# A helical minibinder against a pectinesterase inhibitor domain protein

The target is a pectinesterase inhibitor domain-containing protein. Its site is mostly helical, with flanking loops, and mixes hydrophobic and polar side chains.

Target sequence: MSSPHLIVPTCRNLLPAMQIRSVLPALLFLLPVASMASEAMMYGFVYQCEADEINRVMVETCTSRFPGLSKEADVALAAWRGRNLAKANAARKACANELSAAAEHVSASDLEAARKRMADIKAEIFSNFEAEIRKQGKAPCHEILKQLQTATGPLEIH

Starting binder, 66 residues: ELLSDEIIDKYAPEFEKILKKVGMTLEELKKLAKEGRIDEVFERIKNDFFLTMSWGNLLYKIYQEH

Backbone model:
């Protein structure tokens, strides 16, 4: 690893020549040393990119398990969408554009690894939510419906 | 670093909502940030689905603004 070959085509060697902000979000998924703070940001990035789908699936999980929540869930999701759907759609498009831009700076296999990591994070969000329901019953569903209706809460798109 | 004292103060209400659920103050967060130990906050919250999502969403929002 102490090779005298200094300049090889790697993401690290390309970053000084480019604006870090323009490619860093997509490249977070390629940083193996990315501490728990970077892992947390990956959850935030995936939520930003996929918010409408994530919220719809969580609501569907709740109504499938607890059909009596159906009216409350419809109201909560509609409220969230009324405040956020336009921004969520814009963010989804911006994420697609960021991934397309990243493709100009990383190998196709690295880009595919990043896409897979994003999909894995989304699956983890759903799996962790289901696990919370198994531990606590309805309570996680009541909490997500409350958060969907909270204009200053963590599910808002900014 | 992403979480300077100035940034933490700018988003203090959002940080306080999360931090009080794990028994931490803004001053403790500032200390951890200066020491490069922000991951210790995530370790305290990572088994709580809602705190994990709140923390991640807040950090990403801050990252986008800088």
């Amino acid at each position: 690893m102490s090779s005298p070959h200094l300049i090889v085509p790697t993401c690290r060697n390309l970053l000084p020549a480019m604006q870090i902000r323009s490619v860093l979000p997509a490249l977070l998924f390629l940083l193996p040393v990315a501490s728990m703070a970077s892992e947390a940001m990956m959850y935030g990035f995936v939520y930003q990119c996929e918010a409408d789908e994530i919220n719809r699936v969580m609501v569907e999980t709740c109504t499938s398990r607890f059909p009596g929540l159906s009216k409350e869930a419809d109201v909560a999701l509609a409220a969230w969408r009324g405040r956020n759907l336009a921004k969520a759609n814009a963010a989804r498009k911006a994420c697609a554009n960021e991934l397309s831009a990243a493709a100009e700076h990383v190998s196709a296999s690295d880009l595919e690894a990043a896409r897979k990591r994003m999909a894995d994070i989304k699956a983890e969000i759903f799996s962790n939510f289901e696990a919370e329901i198994r531990k606590q019953g309805k309570a996680p569903c009541h909490e997500i419906l409350k958060q969907l209706q909270t204009a200053t809460g963590p599910l808002e798109i900014h | 670093e992403l979480l300077s004292d100035e940034i933490i103060d700018k988003y203090a209400p959002e940080f306080e909502k999360i931090l009080k659920k794990v028994g931490m103050t803004l001053e403790e967060l500032k200390k951890l940030a200066k020491e490069g130990r922000i991951d210790e906050v995530f370790e305290r919250i990572k088994n709580d689905f809602f705190l994990t999502m709140s923390w991640g969403n807040l950090l990403y929002k801050i990252y986008q603004e800088h």

All structures and outcomes here are predictions, and none of these binders has been made or tested. Every change is to the binder, and each variant is built from and compared with the best design so far.

## Along the fourth helix

What do T52E and S54A do together? Predicted binding stays about level, so neither is kept. Binder Thr52 rests against target Tyr43, whereas glutamate finds no steady partner. Alanine at 54 sits closer to target Pro154 than serine does, so a small loss and gain may cancel.

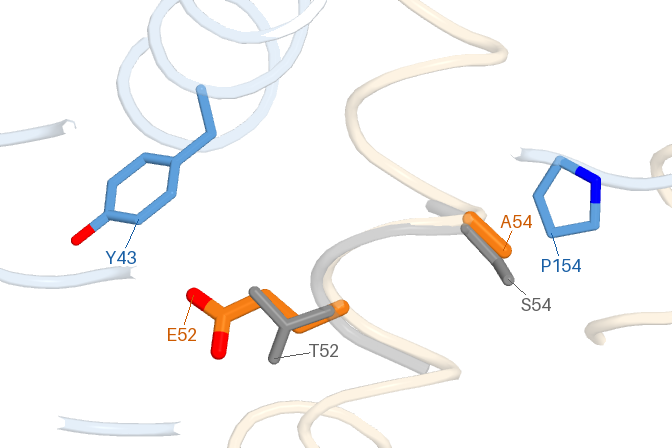
T52E and S54A near target Tyr43 and Pro154, with old side chains gray, new ones orange and target residues blue. In every panel, a dashed line is a polar contact in that particular model; the discussion ignores those that don't recur across predictions.

How does F49Y fare alongside H66L? The pair is expected to hurt. Binder Phe49 lies against target Met58, Ile125, Asn128 and Phe129. Tyrosine loses Asn128, though a backbone hydrogen bond forms with target Glu132, and the binder's terminal Leu66 engages target Arg21. The new hydroxyl may suit this largely hydrophobic patch poorly, but neither change is isolated.

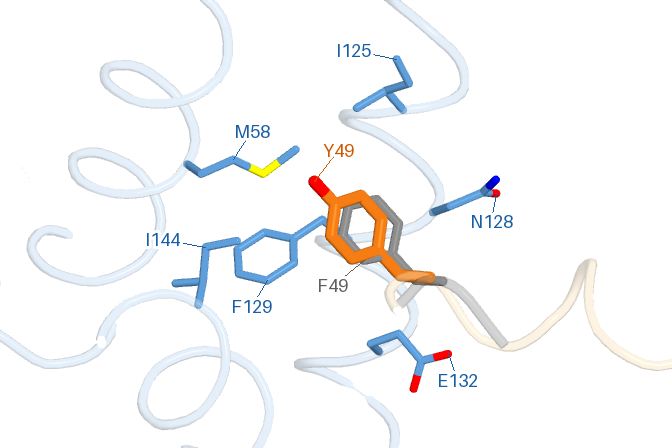
F49Y among target Met58, Ile125, Asn128, Phe129 and Glu132.

What follows from L59W? Predicted binding is much weaker. Binder Leu59 fits against target Met41, which tryptophan only grazes. The large, rigid ring probably cannot settle where leucine does.

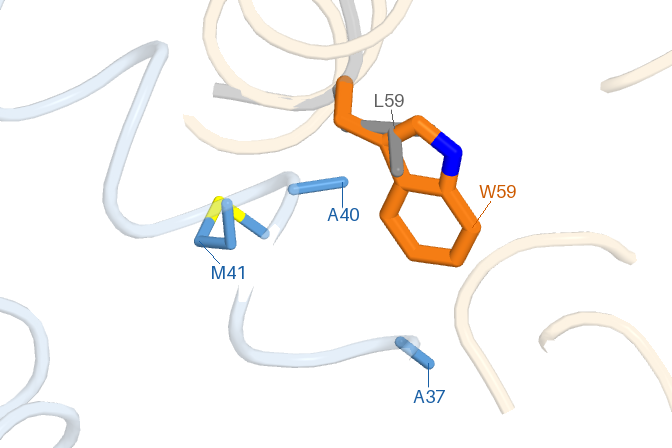
L59W beside target Ala37, Ala40 and Met41.

And Y60V, one position along? The modelled interface improves, and this becomes the best design so far. Binder Tyr60 contacts target Gly44, Phe45 and Gln48; valine gives up Gln48 and picks up Met41. Binder Tyr63 also reaches target Phe45, and binder Gln64 gains a backbone hydrogen bond with target Arg21. A compact side chain may let the helix sit more snugly.

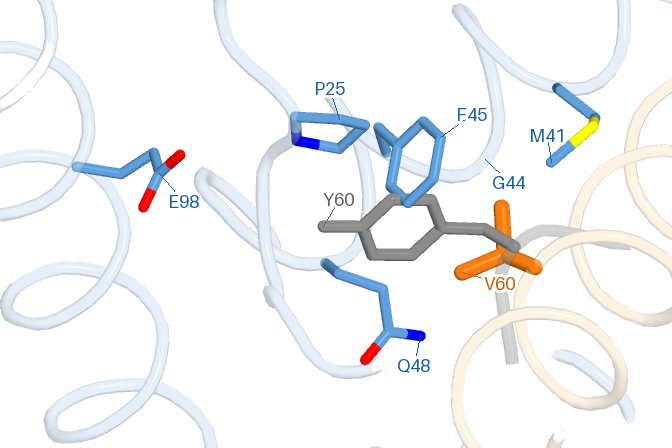
Y60V with target Met41, Gly44, Phe45 and Gln48.

What does Q64P do to this design? It is expected to hurt badly. The bond to target Arg21 disappears, binder Val60 and Tyr63 lose target Met41, and Tyr63 also leaves target Pro25. Proline lacks a backbone amide hydrogen and probably distorts the end of the helix.

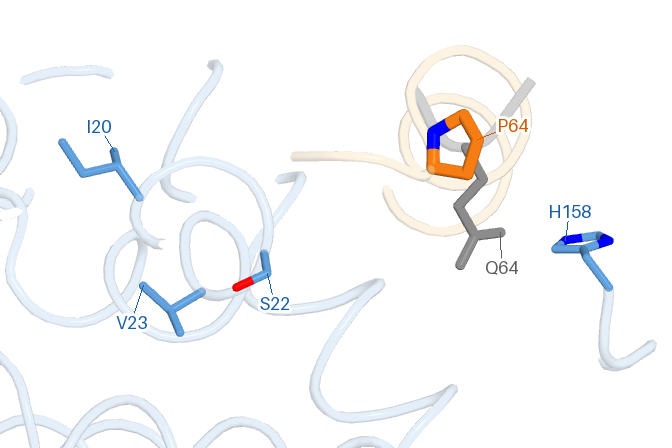
Q64P near target Ile20, Ser22, Val23 and His158.

## The aromatic contacts

What happens when F50E is combined with Y63I? The modelled interface deteriorates sharply, and the binder can no longer be placed reliably. Beforehand, binder Phe50 lies against target Pro140, Glu143, Ile144 and Gln147, and binder Tyr63 against target Pro25, Met41 and Phe45. A glutamate near Glu143 could be repelled, though this pair alone cannot assign blame.

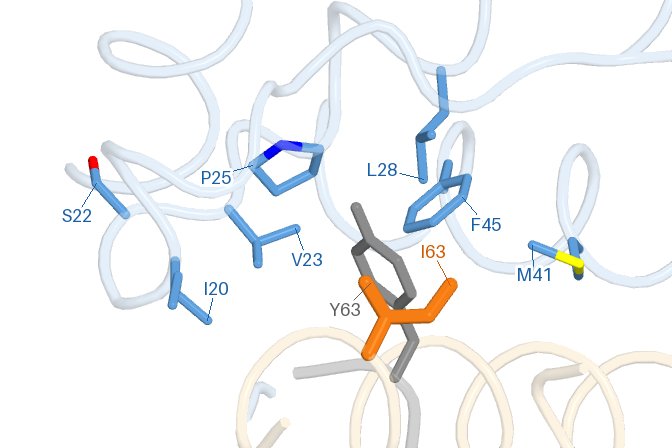
Y63I near target Pro25, Met41 and Phe45.

What about F50N on its own? Predicted binding is far weaker. Of the ring's target partners, asparagine retains only Glu143. Even without adding a charge, removing this broad hydrophobic surface appears costly.

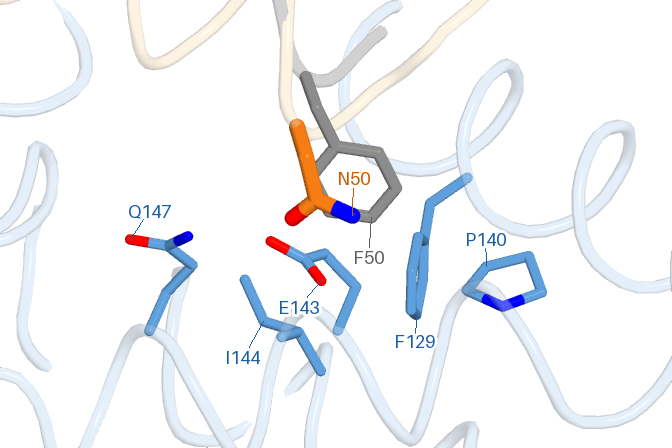
F50N with target Pro140, Glu143, Ile144 and Gln147.

How does Y63I behave with F42Y? Predicted binding hardly moves, and the pair is set aside. In the binder's third helix, tyrosine keeps the contacts of Phe42 with target Met36 and Ala40. Binder Ile63 holds target Met41 and Phe45 but loses Pro25. This tolerance points to F50E as the likelier cause of the earlier loss.

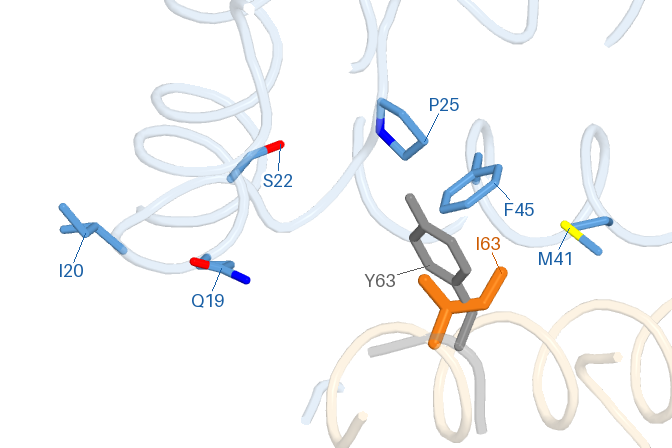
Y63I beside target Pro25, Met41 and Phe45.

What comes of F49M with T52M? The modelled interface deteriorates markedly. Binder Met49 keeps target Met58, Ile125 and Phe129 but loses Asn128, while binder Met52 makes fuller contact with target Tyr43 than threonine does. Elsewhere, binder Phe50, Met53 and Val60 lose target Pro140, Ile125 and Met41, respectively. The long side chains may shift the helix.

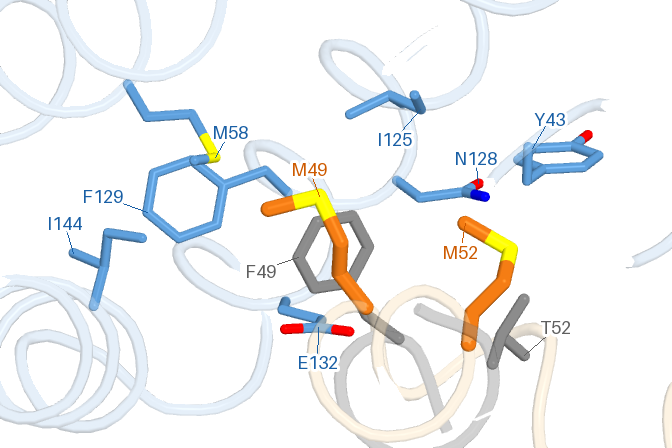
F49M and T52M with target Tyr43, Met58, Ile125 and Phe129.

What if F49Y is paired with S54F? The combination is expected to hurt considerably. Binder Tyr49 keeps only target Met58 and Ile125, losing Asn128, Phe129 and Glu132. Binder Phe54 leans on target Pro154, which serine only brushes. Crowding is plausible, although the two changes cannot be separated.

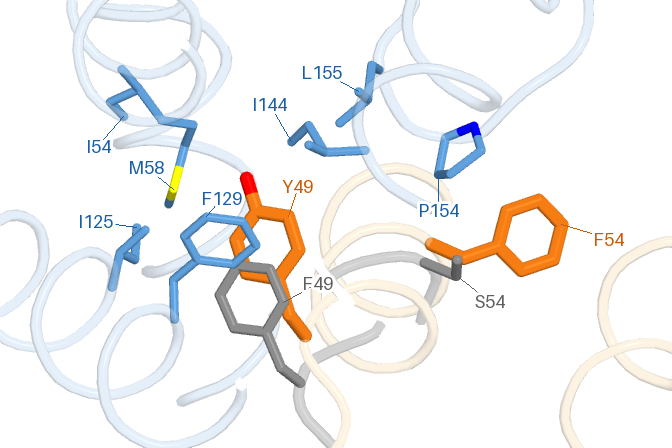
F49Y and S54F near target Met58, Ile125, Phe129 and Pro154.

Where do F49S and Q64K lead? Predicted binding is much stronger, making this the best design so far. Binder Ser49 gives up target Met58 and Asn128, stays against Ile125 and Phe129, and hydrogen-bonds to Glu132 through side chain and backbone. Binder Lys64 bonds to target Gln48 in place of Arg21. Binder Lys21 also gains a salt bridge with target Glu143, and binder Lys46 a backbone hydrogen bond with target Asn128. A small residue at 49 may allow this polar network to form, but the credit belongs to the pair.

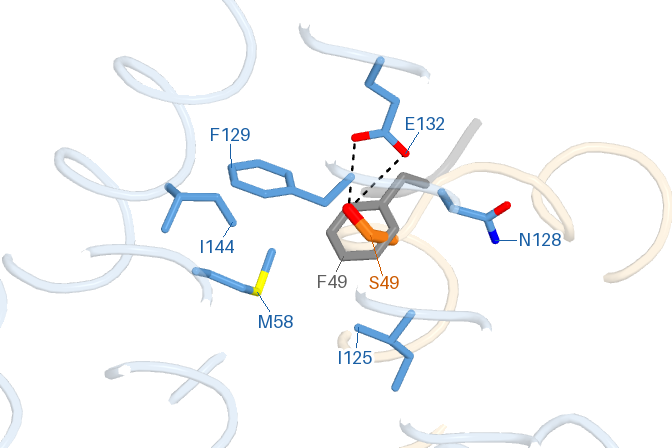
F49S among target Ile125, Asn128, Phe129 and Glu132.

## The middle of the site

What is the effect of I38V with G56K? The modelled interface deteriorates severely, leaving no dependable placement for the binder. Binder Ile38 only skims target Ala37, and binder Gly56 makes slight contact with target Ala40 and Gly44. Lysine probably has no room against that helix, though I38V may contribute.

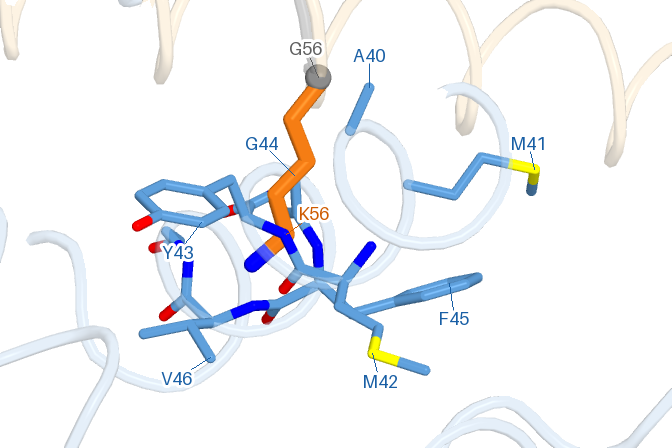
G56K laid onto the earlier design's pose, near target Ala40, Tyr43 and Gly44.

## Around the target's C-terminal region

How does D48E, in the loop before the binder's fourth helix, perform? Predicted binding is essentially unchanged, so aspartate stays. Both acids sit near the negatively charged target Glu132, so the extra length presumably leaves any repulsion in place.

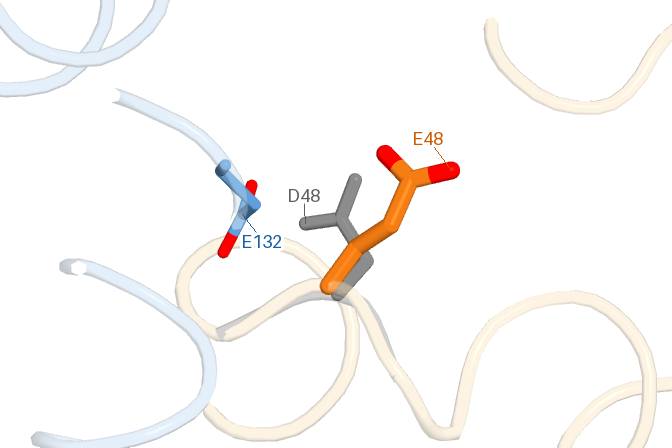
D48E beside target Glu132.

What does F50D bring? It is expected to hurt greatly. Binder Phe50 now rests on target Ile144, Gln147, Pro154 and Leu155. Aspartate keeps only Gln147, with a hydrogen bond, and brings its charge close to target Glu143. As with asparagine, lost hydrophobic contact is the likely cost, here compounded by repulsion.

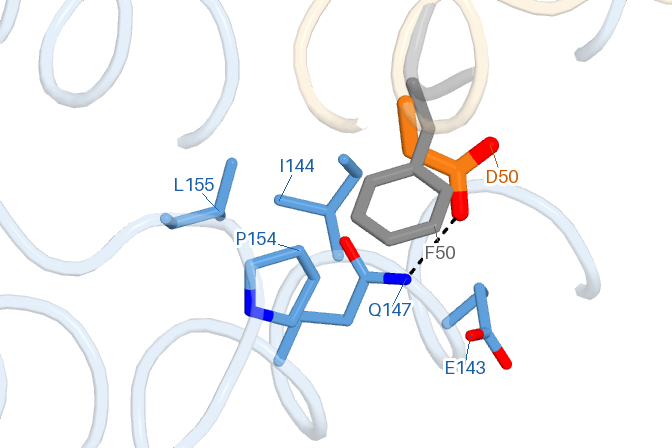
F50D with target Glu143, Ile144, Gln147, Pro154 and Leu155.

What about K17R in the binder's first helix? The modelled interface is about as good as before, and lysine stays. Binder Lys17 hydrogen-bonds to the backbone of target Thr152, which arginine scarcely reaches. That bond seems to matter little.

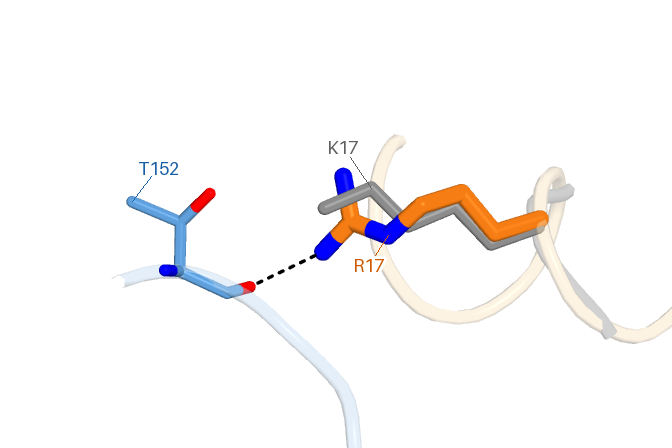
K17R near target Thr152.

## Around target Phe45

How do L59Q and V60A fare together? Predicted binding is substantially weaker. Binder Gln59 still meets target Met41, but with a polar side chain. Binder Val60, which in this design touches target Met41, Gly44, Phe45 and Gln48, shrinks to an alanine that reaches only Phe45. Both changes remove hydrophobic surface, so either could be responsible.

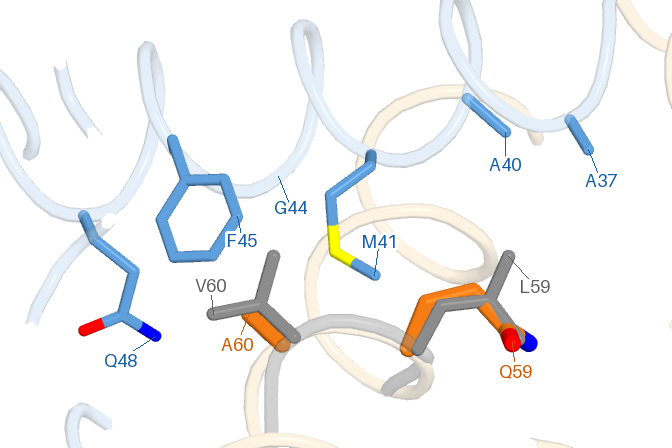
L59Q and V60A with target Met41, Gly44, Phe45 and Gln48.

And F50E with V60L? The modelled interface deteriorates steeply. Binder Glu50 keeps target Ile144 and Gln147 but loses Pro154 and Leu155 and sits near the like charge of Glu143. Binder Leu60 contacts target Pro25 and Phe45, leaving Met41, Gly44 and Gln48, and binder Lys64 loses its bond to target Gln48. The other results at position 50 suggest F50E could explain the drop, so leucine's own effect is uncertain.

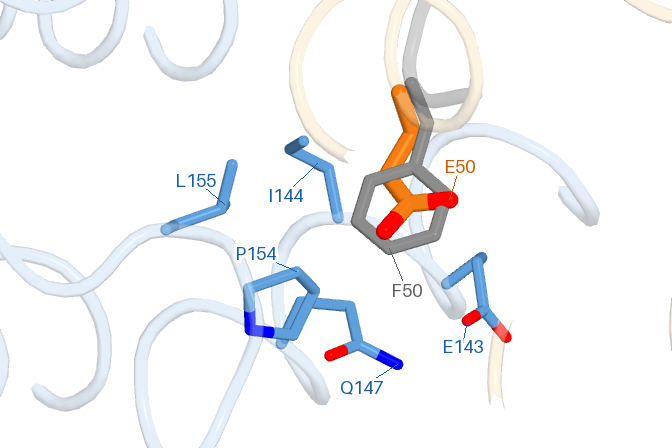
F50E with target Glu143, Ile144, Gln147, Pro154 and Leu155.

## What the site asks of a binder

The best design overall carries Y60V, F49S and Q64K. Its predicted binding is far stronger than that of the starting binder, and its interface is modelled with confidence.

Final sequence: ELLSDEIIDKYAPEFEKILKKVGMTLEELKKLAKEGRIDEVFERIKNDSFLTMSWGNLLVKIYKEH

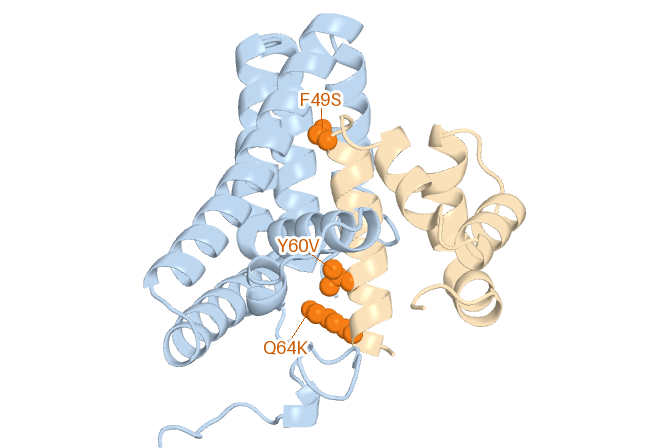
The final complex, with the target pale blue, the binder pale orange and side chains that differ from the start as orange spheres.

The predictions favor a binder whose fourth helix carries the interface. They want phenylalanine at binder position 50, against target Ile144, Gln147, Pro154 and Leu155. Over target Met41, Gly44 and Phe45, they prefer moderate hydrophobic side chains, leucine at 59 and valine at 60, with glycine at 56 probably leaving needed room. Serine at 49 and lysine at 64 are favored as a pair, hydrogen-bonding to target Glu132 and Gln48. Binder Met53 and Asn57 also contact target Tyr47, though neither is varied. Binder positions 17, 42, 48 and 63 appear to tolerate the changes tried.

The predictions argue against asparagine or an acid at binder position 50, tryptophan at 59, a return to tyrosine at 60 and proline at 64. Less certainly, because the changes come in pairs, they discourage tyrosine or methionine at 49, lysine at 56, and stripping hydrophobic surface from 59 and 60 together.